Q: The target is a growth inhibitor from an unclassified Chloroflexota bacterium, possibly a single domain of it.

Target sequence: MIGFNRGDVILINFVFSDESGIKLRPAIVVSSDDYHQGRNESVILAVTSRIDRLLIGDHVMADWKEAGLLYPSVATGIIRTINQDMIDRKLGTISSADMRAIDSNLHIMLNLS

Starting minibinder: QKRYTEEEKEMLSFFEEMADRFSNRDRDLLYYFSQLIDMIENGAFGDIALEAYEEAKEKYGYQ

The predicted pose of the binder on its target:
């Protein structure tokens, strides 16, 4: 069970970034399954529990609990590329409704048609 | 320029200690404490983090 798919909710292990401690932070894979062929990277949106301060690109998740998150959460417009070796494990998969909202936000924040 | 209250500093210190303690022993607790740290760092902690701090201190804390 090594592959990750678009829509997966994952925990990212920041061991390499701090060395002073290990933290696990949730993220949502937004890179396509085709993108993952032939590389070890994924593109993700950072997830936060700060639901009361929304910026362009942020989506308050409707089905956060079903996706495996511990608290009401926002799929932020903060896009990052990570190495898949940083992934601790999969928590779940976002609902279709949440994915459609995230897709709409990606179009808006990146100025795509 | 985030500045923490003394209570927030106390909670962060404890949650970071718990995250370190469980990092190779219980990955679910590592996630749990990581989320509490994130909640305080993002200013969203409210009563949830405070209640979790008191409960975790009772369950895992040193006296």
């Amino acid at each position: 069970m090594i592959g990750f798919n678009r829509g997966d909710v994952i925990l990212i292990n920041f061991v390499f970034s701090d060395e002073s401690g290990i933290k696990l932070r949730p993220a949502i894979v937004v890179s396509s399954d085709d993108y993952h062929q032939g590389r070890n990277e994924s593109v993700i949106l950072a997830v936060t529990s700060r639901i009361d301060r929304l910026l362009i690109g942020d989506h308050v998740m409707a089905d956060w609990k079903e996706a495996g998150l511990l608290y009401p959460s926002v799929a932020t417009g903060i896009i990052r590329t990570i190495n898949q070796d940083m992934i601790d494990r999969k928590l779940g998969t976002i609902s279709s409704a949440d994915m459609r909202a995230i897709d709409s936000n990606l179009h808006i924040m990146l100025n795509l048609s | 320029q985030k500045r923490y209250t003394e209570e927030e500093k106390e909670m962060l210190s404890f949650f970071e200690e718990m995250a370190d303690r469980f990092s190779n022993r219980d990955r679910d607790l590592l996630y749990y404490f990581s989320q509490l740290i994130d909640m305080i760092e993002n200013g969203a902690f409210g009563d949830i983090a405070l209640e979790a701090y008191e409960e975790a201190k009772e369950k895992y804390g040193y006296q």

A: Every structure and binding change here is a computational prediction rather than an observation.

Q: What does R27P do to binding?

A: Binding is predicted to weaken, so the starting design remains the current lead. Arg27, in the binder's second helix, forms a salt bridge with the target's Asp88, while the mutant cannot be placed reliably on the target. Proline has no charge and lacks the backbone NH that helices use for hydrogen bonding, so either the lost pairing or a disturbed helix could be responsible.

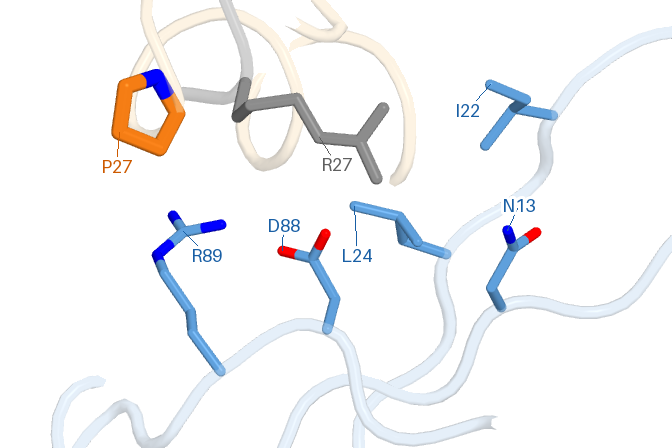
R27P near the target's Asn13, Asp88 and Arg89, with the old side chain gray, the new one orange and target residues blue. Only one of the repeated predictions is pictured each time, with dashes for its possible hydrogen bonds; the text follows the consensus of the predictions, so the two can differ.

Q: Does D38S/E41M make the complex less stable?

A: Yes, it is predicted to be far less stable, with no dependable binding arrangement. In the binder's second helix, Asp38 grazes the target's Thr48 and Ser49, and Glu41 pairs with the target's Arg25. The swaps remove both negative charges, which probably suits this arginine-bearing patch poorly, though their effects cannot be separated.

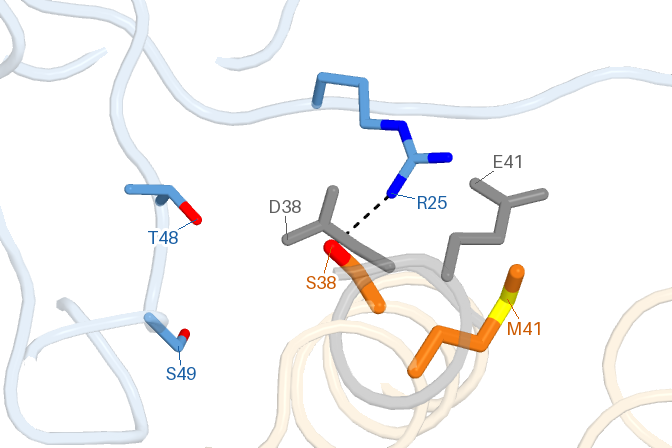
D38S/E41M beside the target's Arg25, Thr48 and Ser49.

Q: Would I48V outcompete the current lead for the target?

A: Plausibly not; they look evenly matched in the model, and the lead stays. Ile48, in the binder's third helix, rests against the target's Tyr71. Valine keeps that contact, so a slightly smaller hydrophobic side chain seems sufficient. Elsewhere, the binder's Ser23 loses touch with the target's Ile22 at no evident cost.

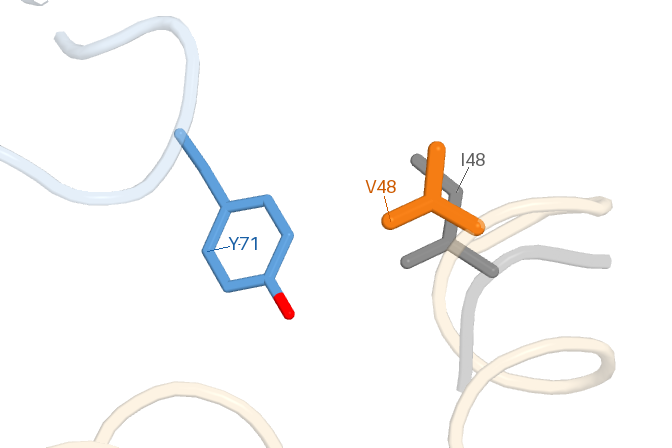
I48V next to the target's Tyr71.

Q: What consequence does S34G/A44G have for binding?

A: Predicted binding becomes much weaker, and the mutant's placement is uncertain. The binder's Ser34 lies against the target's Lys23 and Leu24 and hydrogen-bonds to the Leu24 backbone. Ala44, in the loop after the second helix, leans on the target's Arg50. Glycines remove both side chains and loosen the backbone, and either effect could matter.

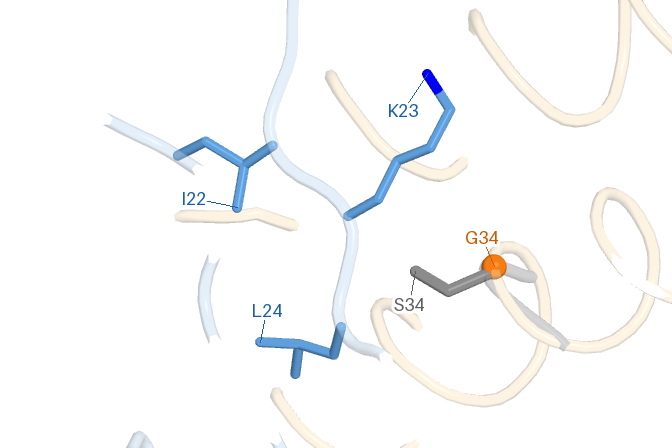
S34G, laid onto the earlier design's pose, with the target's Ile22, Lys23 and Leu24.

Q: Is the association less stable with Y31A/G43W?

A: Yes, much less stable in the prediction, which finds no convincing fit. Tyr31, in the binder's second helix, nestles against the target's Leu11, Leu70 and Leu91, and alanine would leave these leucines largely uncovered. The binder's Gly43 only brushes the target's Arg50, but tryptophan could crowd its loop, so the blame may be shared.

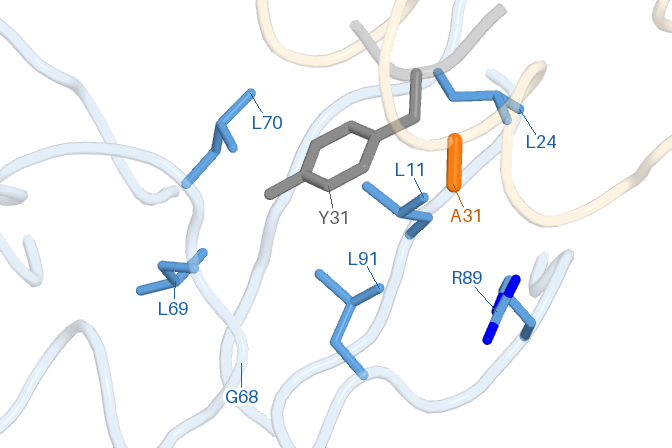
Y31A among the target's Leu11, Leu24, Leu70 and Leu91.

Q: Would D28Q/A44W win the target from the current lead?

A: No, it is expected to lose by a wide margin, and where it would sit is unclear. Asp28, in the binder's second helix, forms a salt bridge with the target's Arg89 that neutral glutamine cannot make. Tryptophan also brings considerable bulk to where the binder's small Ala44 meets the target's Arg50. Either swap might be the problem.

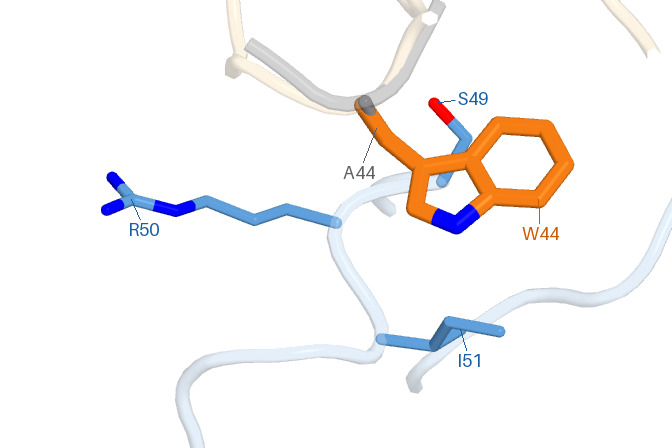
A44W beside the target's Ser49, Arg50 and Ile51.

Q: How does R27M/Y31M affect binding?

A: It is predicted to weaken greatly, leaving no trustworthy model of the complex. Methionine cannot reproduce the charge pairing between the binder's Arg27 and the target's Asp88. At binder position 31 it stays hydrophobic, but a flexible chain may cover the target's leucines less well than a flat ring.

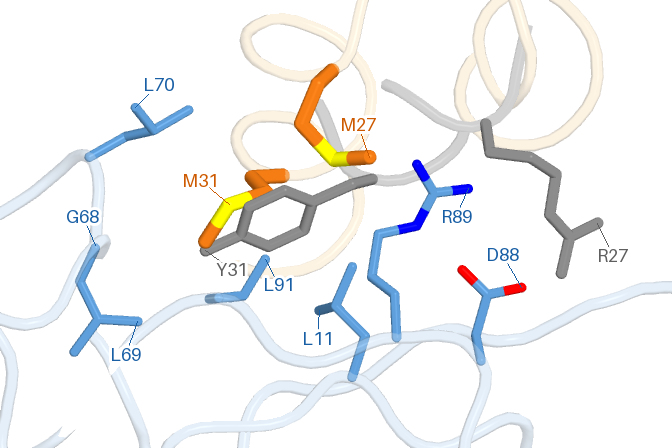
R27M/Y31M with the target's Leu11, Leu70, Asp88 and Leu91.

Q: Does L30V/Y31I destabilize the complex?

A: Yes, the computed stability falls sharply, and the binder has no well-defined position. Its Leu30 normally sits against the target's Ile22 and Leu24, next to Tyr31 on the leucine patch. Both replacements are hydrophobic, but they are smaller and branch close to the backbone, which helices tend to disfavor. Shape probably matters here as well as greasiness.

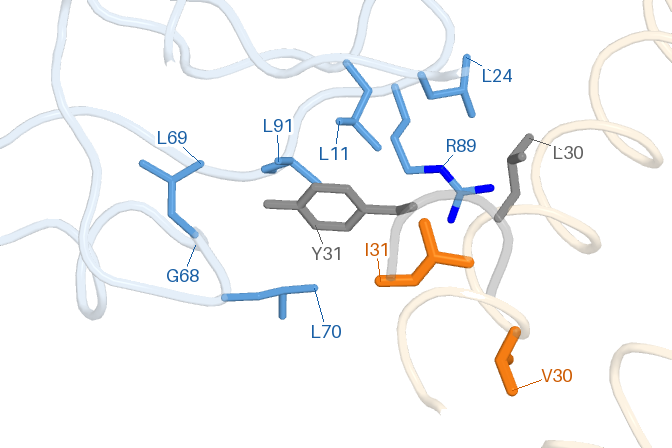
L30V/Y31I facing the target's Leu11, Leu24, Leu70 and Leu91.

Q: Could L30H/I48M outcompete the current lead?

A: No, it is predicted to fall far behind, without a credible docking arrangement. Histidine puts a polar ring where the binder's Leu30 meets the target's hydrophobic Ile22 and Leu24, a plausible mismatch. Methionine at binder position 48 could also alter the fit against the target's Tyr71, although that position tolerates valine.

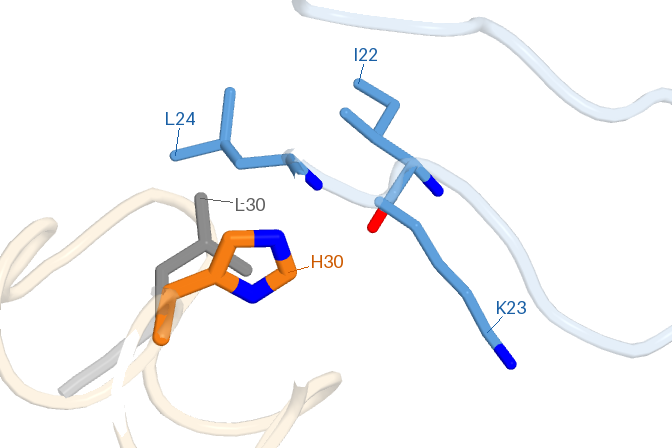
L30H alongside the target's Ile22, Lys23 and Leu24.

Q: What happens to binding with D28N/N42F?

A: Modelled binding becomes far weaker, and the mutant's contacts cannot be assigned reliably. Asparagine resembles the binder's Asp28 in shape but lacks the charge for the target's Arg89. Asn42, at the end of the binder's second helix, hydrogen-bonds to the target's Thr48 and, through a backbone contact, to Arg50. A bulky, nonpolar phenylalanine may fit that polar loop badly.

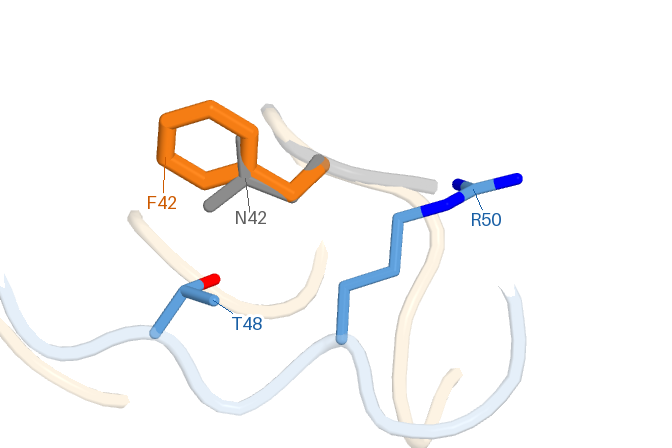
N42F, laid onto the earlier design's pose, near the target's Thr48 and Arg50.

Q: Does G43A make the association less stable?

A: No, predicted stability is about the same, and the lead is unchanged. The binder's loop residue Gly43 skims the target's Arg50, while alanine skims the target's Asp52 instead. This position seems peripheral, with room for a methyl group but little to gain from one.

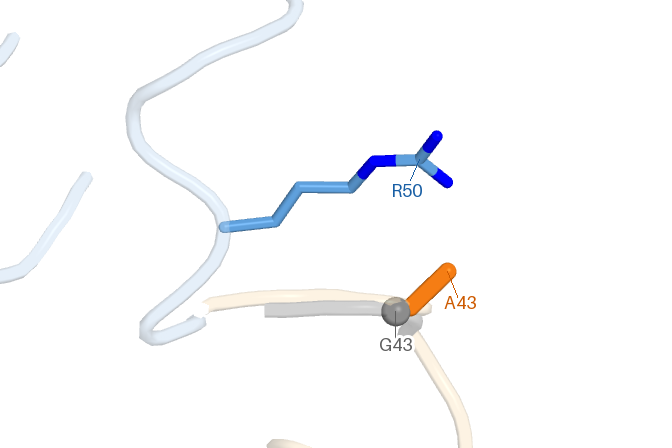
G43A close to the target's Arg50.

Q: Would E16F beat the current lead to the target?

A: Plausibly not; the prediction has them roughly level, so the swap is not kept. Glu16, in the binder's first helix, only grazes the target's Lys23, and phenylalanine makes similarly glancing contact with the target's Glu19, Ser20 and Lys23. Elsewhere, the binder's Arg27 and Asp38 pick up the target's Asn13 and Lys23 respectively, while its Ser23 leaves Ile22, with no net benefit.

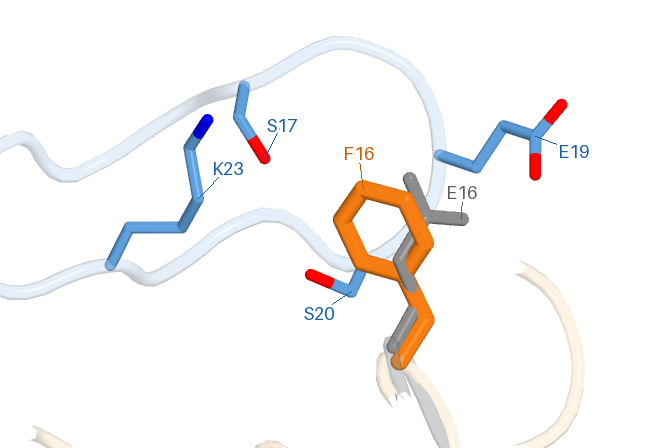
E16F near the target's Ser17, Glu19, Ser20 and Lys23.

Q: What effect does Y32F/A44S have on binding?

A: Binding is predicted to strengthen, and this mutant becomes the current lead. The binder's Ser44 keeps alanine's contact with the target's Arg50 and adds a hydrogen bond to Ser49. Phe32, in the second helix, touches the target's Leu70 and Tyr71 as lightly as tyrosine does. The binder's Met39 also gains contact with Ser49, while its Ser23 and Ile48 lose theirs. A small hydroxyl-bearing residue plausibly suits the target's polar loop, but neither swap appears alone.

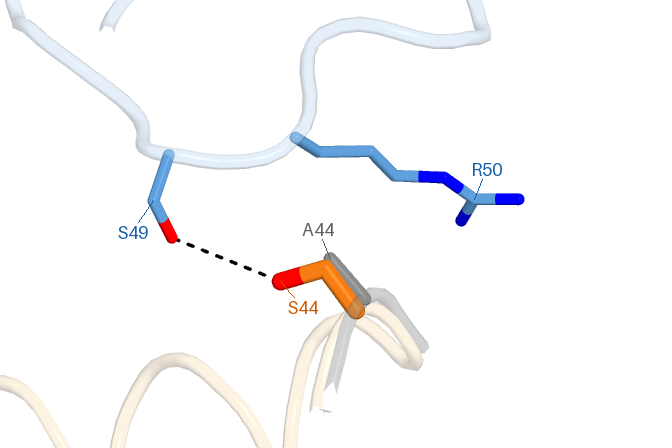
A44S beside the target's Ser49 and Arg50.

Q: Does R27K/Y31W leave the complex less stable?

A: Yes, it is predicted to be less stable, and the lead holds. The binder's Lys27 preserves the salt bridge to the target's Asp88. Trp31 still covers the target's Leu11, Leu70 and Leu91 and now reaches Leu24 and Pro26. The contacts do not explain the loss, and a wider footprint need not mean a better fit.

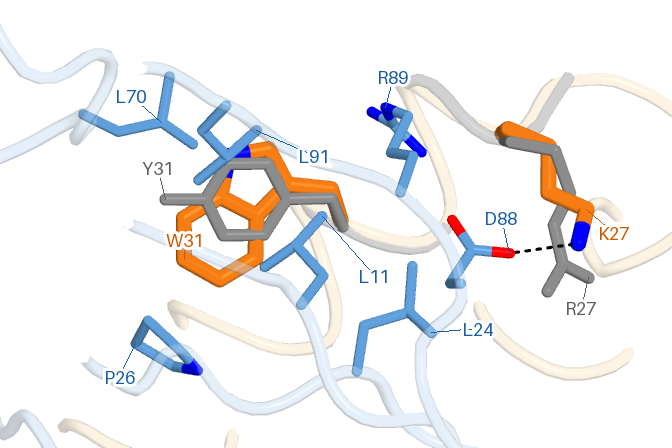
R27K/Y31W with the target's Leu11, Leu24, Pro26, Leu70, Asp88 and Leu91.

Q: Would D38E/F45Q outcompete the current lead?

A: Yes, plausibly it would in the model, and it takes over as the current lead. In the previous lead, the binder's Asp38 pairs with the target's Arg25. The longer Glu38 gives up that salt bridge but still touches Arg25, and it hydrogen-bonds to the target's Thr48 and Ser49, including the Ser49 backbone.

In the binder's loop, Phe45 has no lasting contact, whereas Gln45 hydrogen-bonds to the backbone of the target's Ser49 and Pro72 and rests on Ile51. The binder's Glu16 also pairs with the target's Lys23, and its Asn42 bonds to Ser49. Both swaps seem to supply partners for exposed polar groups, so neither earns sole credit.

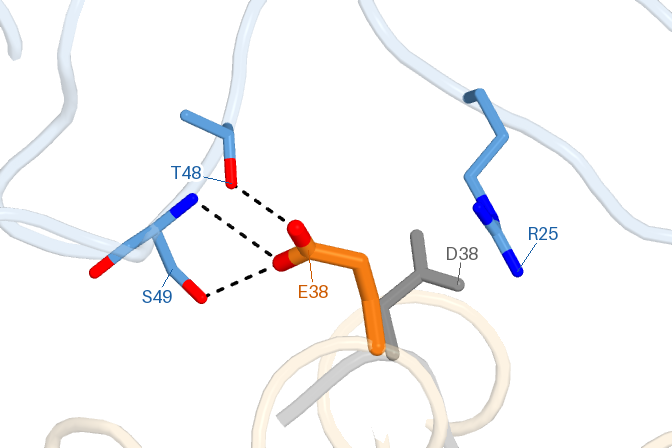
D38E with the target's Arg25, Thr48 and Ser49.

Q: How does binding respond to A52E?

A: It becomes stronger in the prediction, making this mutant the current lead. Ala52, in the binder's third helix, makes no sustained contact, but glutamate reaches far enough to hydrogen-bond with the target's Tyr71. The binder's Ser44 also gains a bond to the backbone of the target's Ile51. This lone swap accounts for the gain, probably by giving the tyrosine a polar partner.

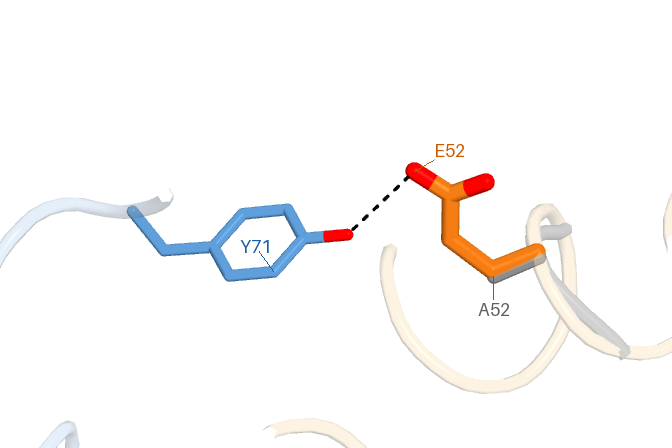
A52E next to the target's Tyr71.

Q: Is the association less stable with D28W/E38H?

A: Yes, far less stable by prediction, so the lead stands. The binder's Trp28 trades the salt bridge with the target's Arg89 for contact with Leu70. His38 hydrogen-bonds to the target's Arg25 and Thr48 but loses glutamate's hold on Ser49. The binder's Asn42 and Ser44 also lose their bonds to Ser49 and Ile51. Despite some new contacts elsewhere, removing acids near arginines and unsettling this network probably costs more.

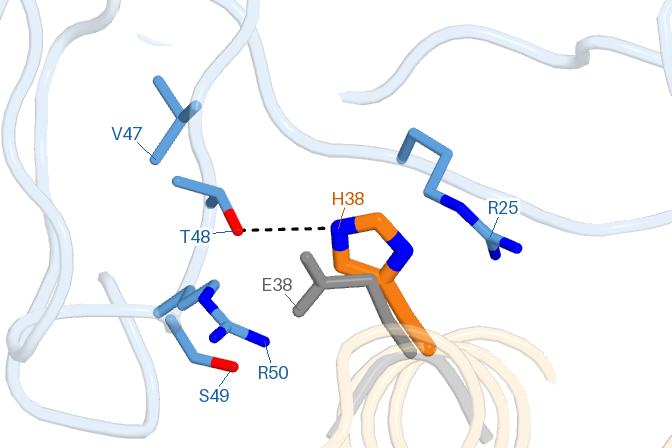
E38H among the target's Arg25, Thr48, Ser49 and Arg50.

Q: Would F32M/G46L displace the current lead from the target?

A: Plausibly not; their computed binding is similar, and the lead stays. The binder's Met32 lies against the target's Leu70, as Phe32 does in the lead, so a ring seems unnecessary there. Position 46, in the binder's third helix, has no persistent contact as either glycine or leucine. A few added contacts nearby bring no clear advantage.

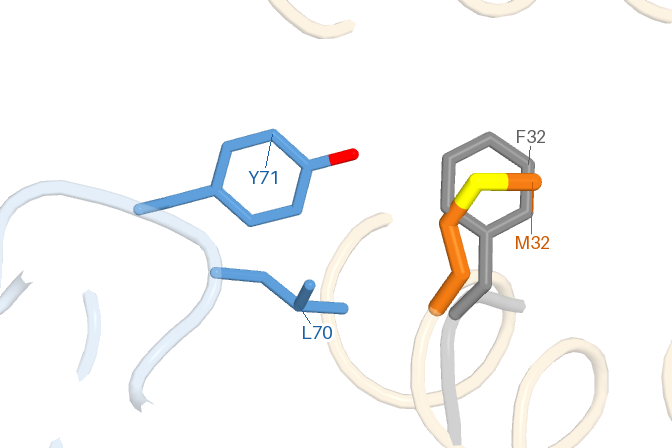
F32M beside the target's Leu70 and Tyr71.

Q: What consequence does L36E/N42Q have for binding?

A: Binding is predicted to become much weaker, and the mutant is not kept. In the binder's second helix, Leu36 lies against the target's Tyr71. Glu36 hydrogen-bonds to it instead, while the binder's Glu52 loses its own bond there. Gln42 stays by the target's Arg50, gaining a backbone hydrogen bond, but loses asparagine's bond to Ser49. The binder's Glu16 and Met39 also lose contacts. Charge in a hydrophobic spot and an overlong amide are both plausible causes.

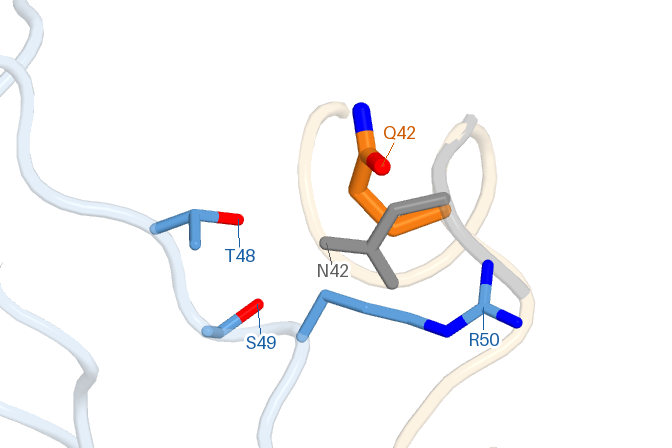
N42Q near the target's Thr48, Ser49 and Arg50.

Q: Which design is best overall?

A: The one carrying Y32F/D38E/A44S/F45Q/A52E. It is predicted to bind far better than the starting design, with a confidently modelled interface.

Final sequence: QKRYTEEEKEMLSFFEEMADRFSNRDRDLLYFFSQLIEMIENGSQGDIALEEYEEAKEKYGYQ

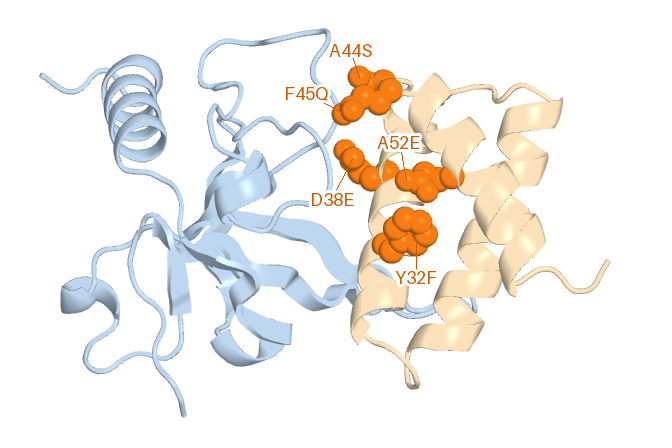
The whole final complex, with the target pale blue, the binder pale orange and the side chains that differ from the start as orange spheres.

Q: What does this target want from a binder?

A: The predictions favor a helix with a hydrophobic center and well-matched charges around it. The binder's Leu30 covers the target's Ile22 and Leu24, its Tyr31 covers Leu11, Leu70 and Leu91, and its Ser34 bonds to the Leu24 backbone. The binder's Arg27, Asp28 and Glu41 pair with the target's Asp88, Arg89 and Arg25 respectively.

Along the target's loop from Thr48 to Ile51, they favor hydrogen-bonding side chains of suitable length: the binder's Glu38, Asn42, Ser44 and Gln45. The target's Tyr71 appears to suit hydrophobic cover from the binder's Leu36, Met39 and Ile48, with a polar partner in Glu52. Binder positions 16, 32, 43, 46 and 48 each tolerate at least one alternative.

The predictions argue against proline at binder position 27, neutralizing the salt bridges, reshaping Leu30 or Tyr31, glycine at 34, charge at 36, and bulky rings at 42 to 44. Apart from the proline, these warnings come from paired swaps, so they are less certain for any single position.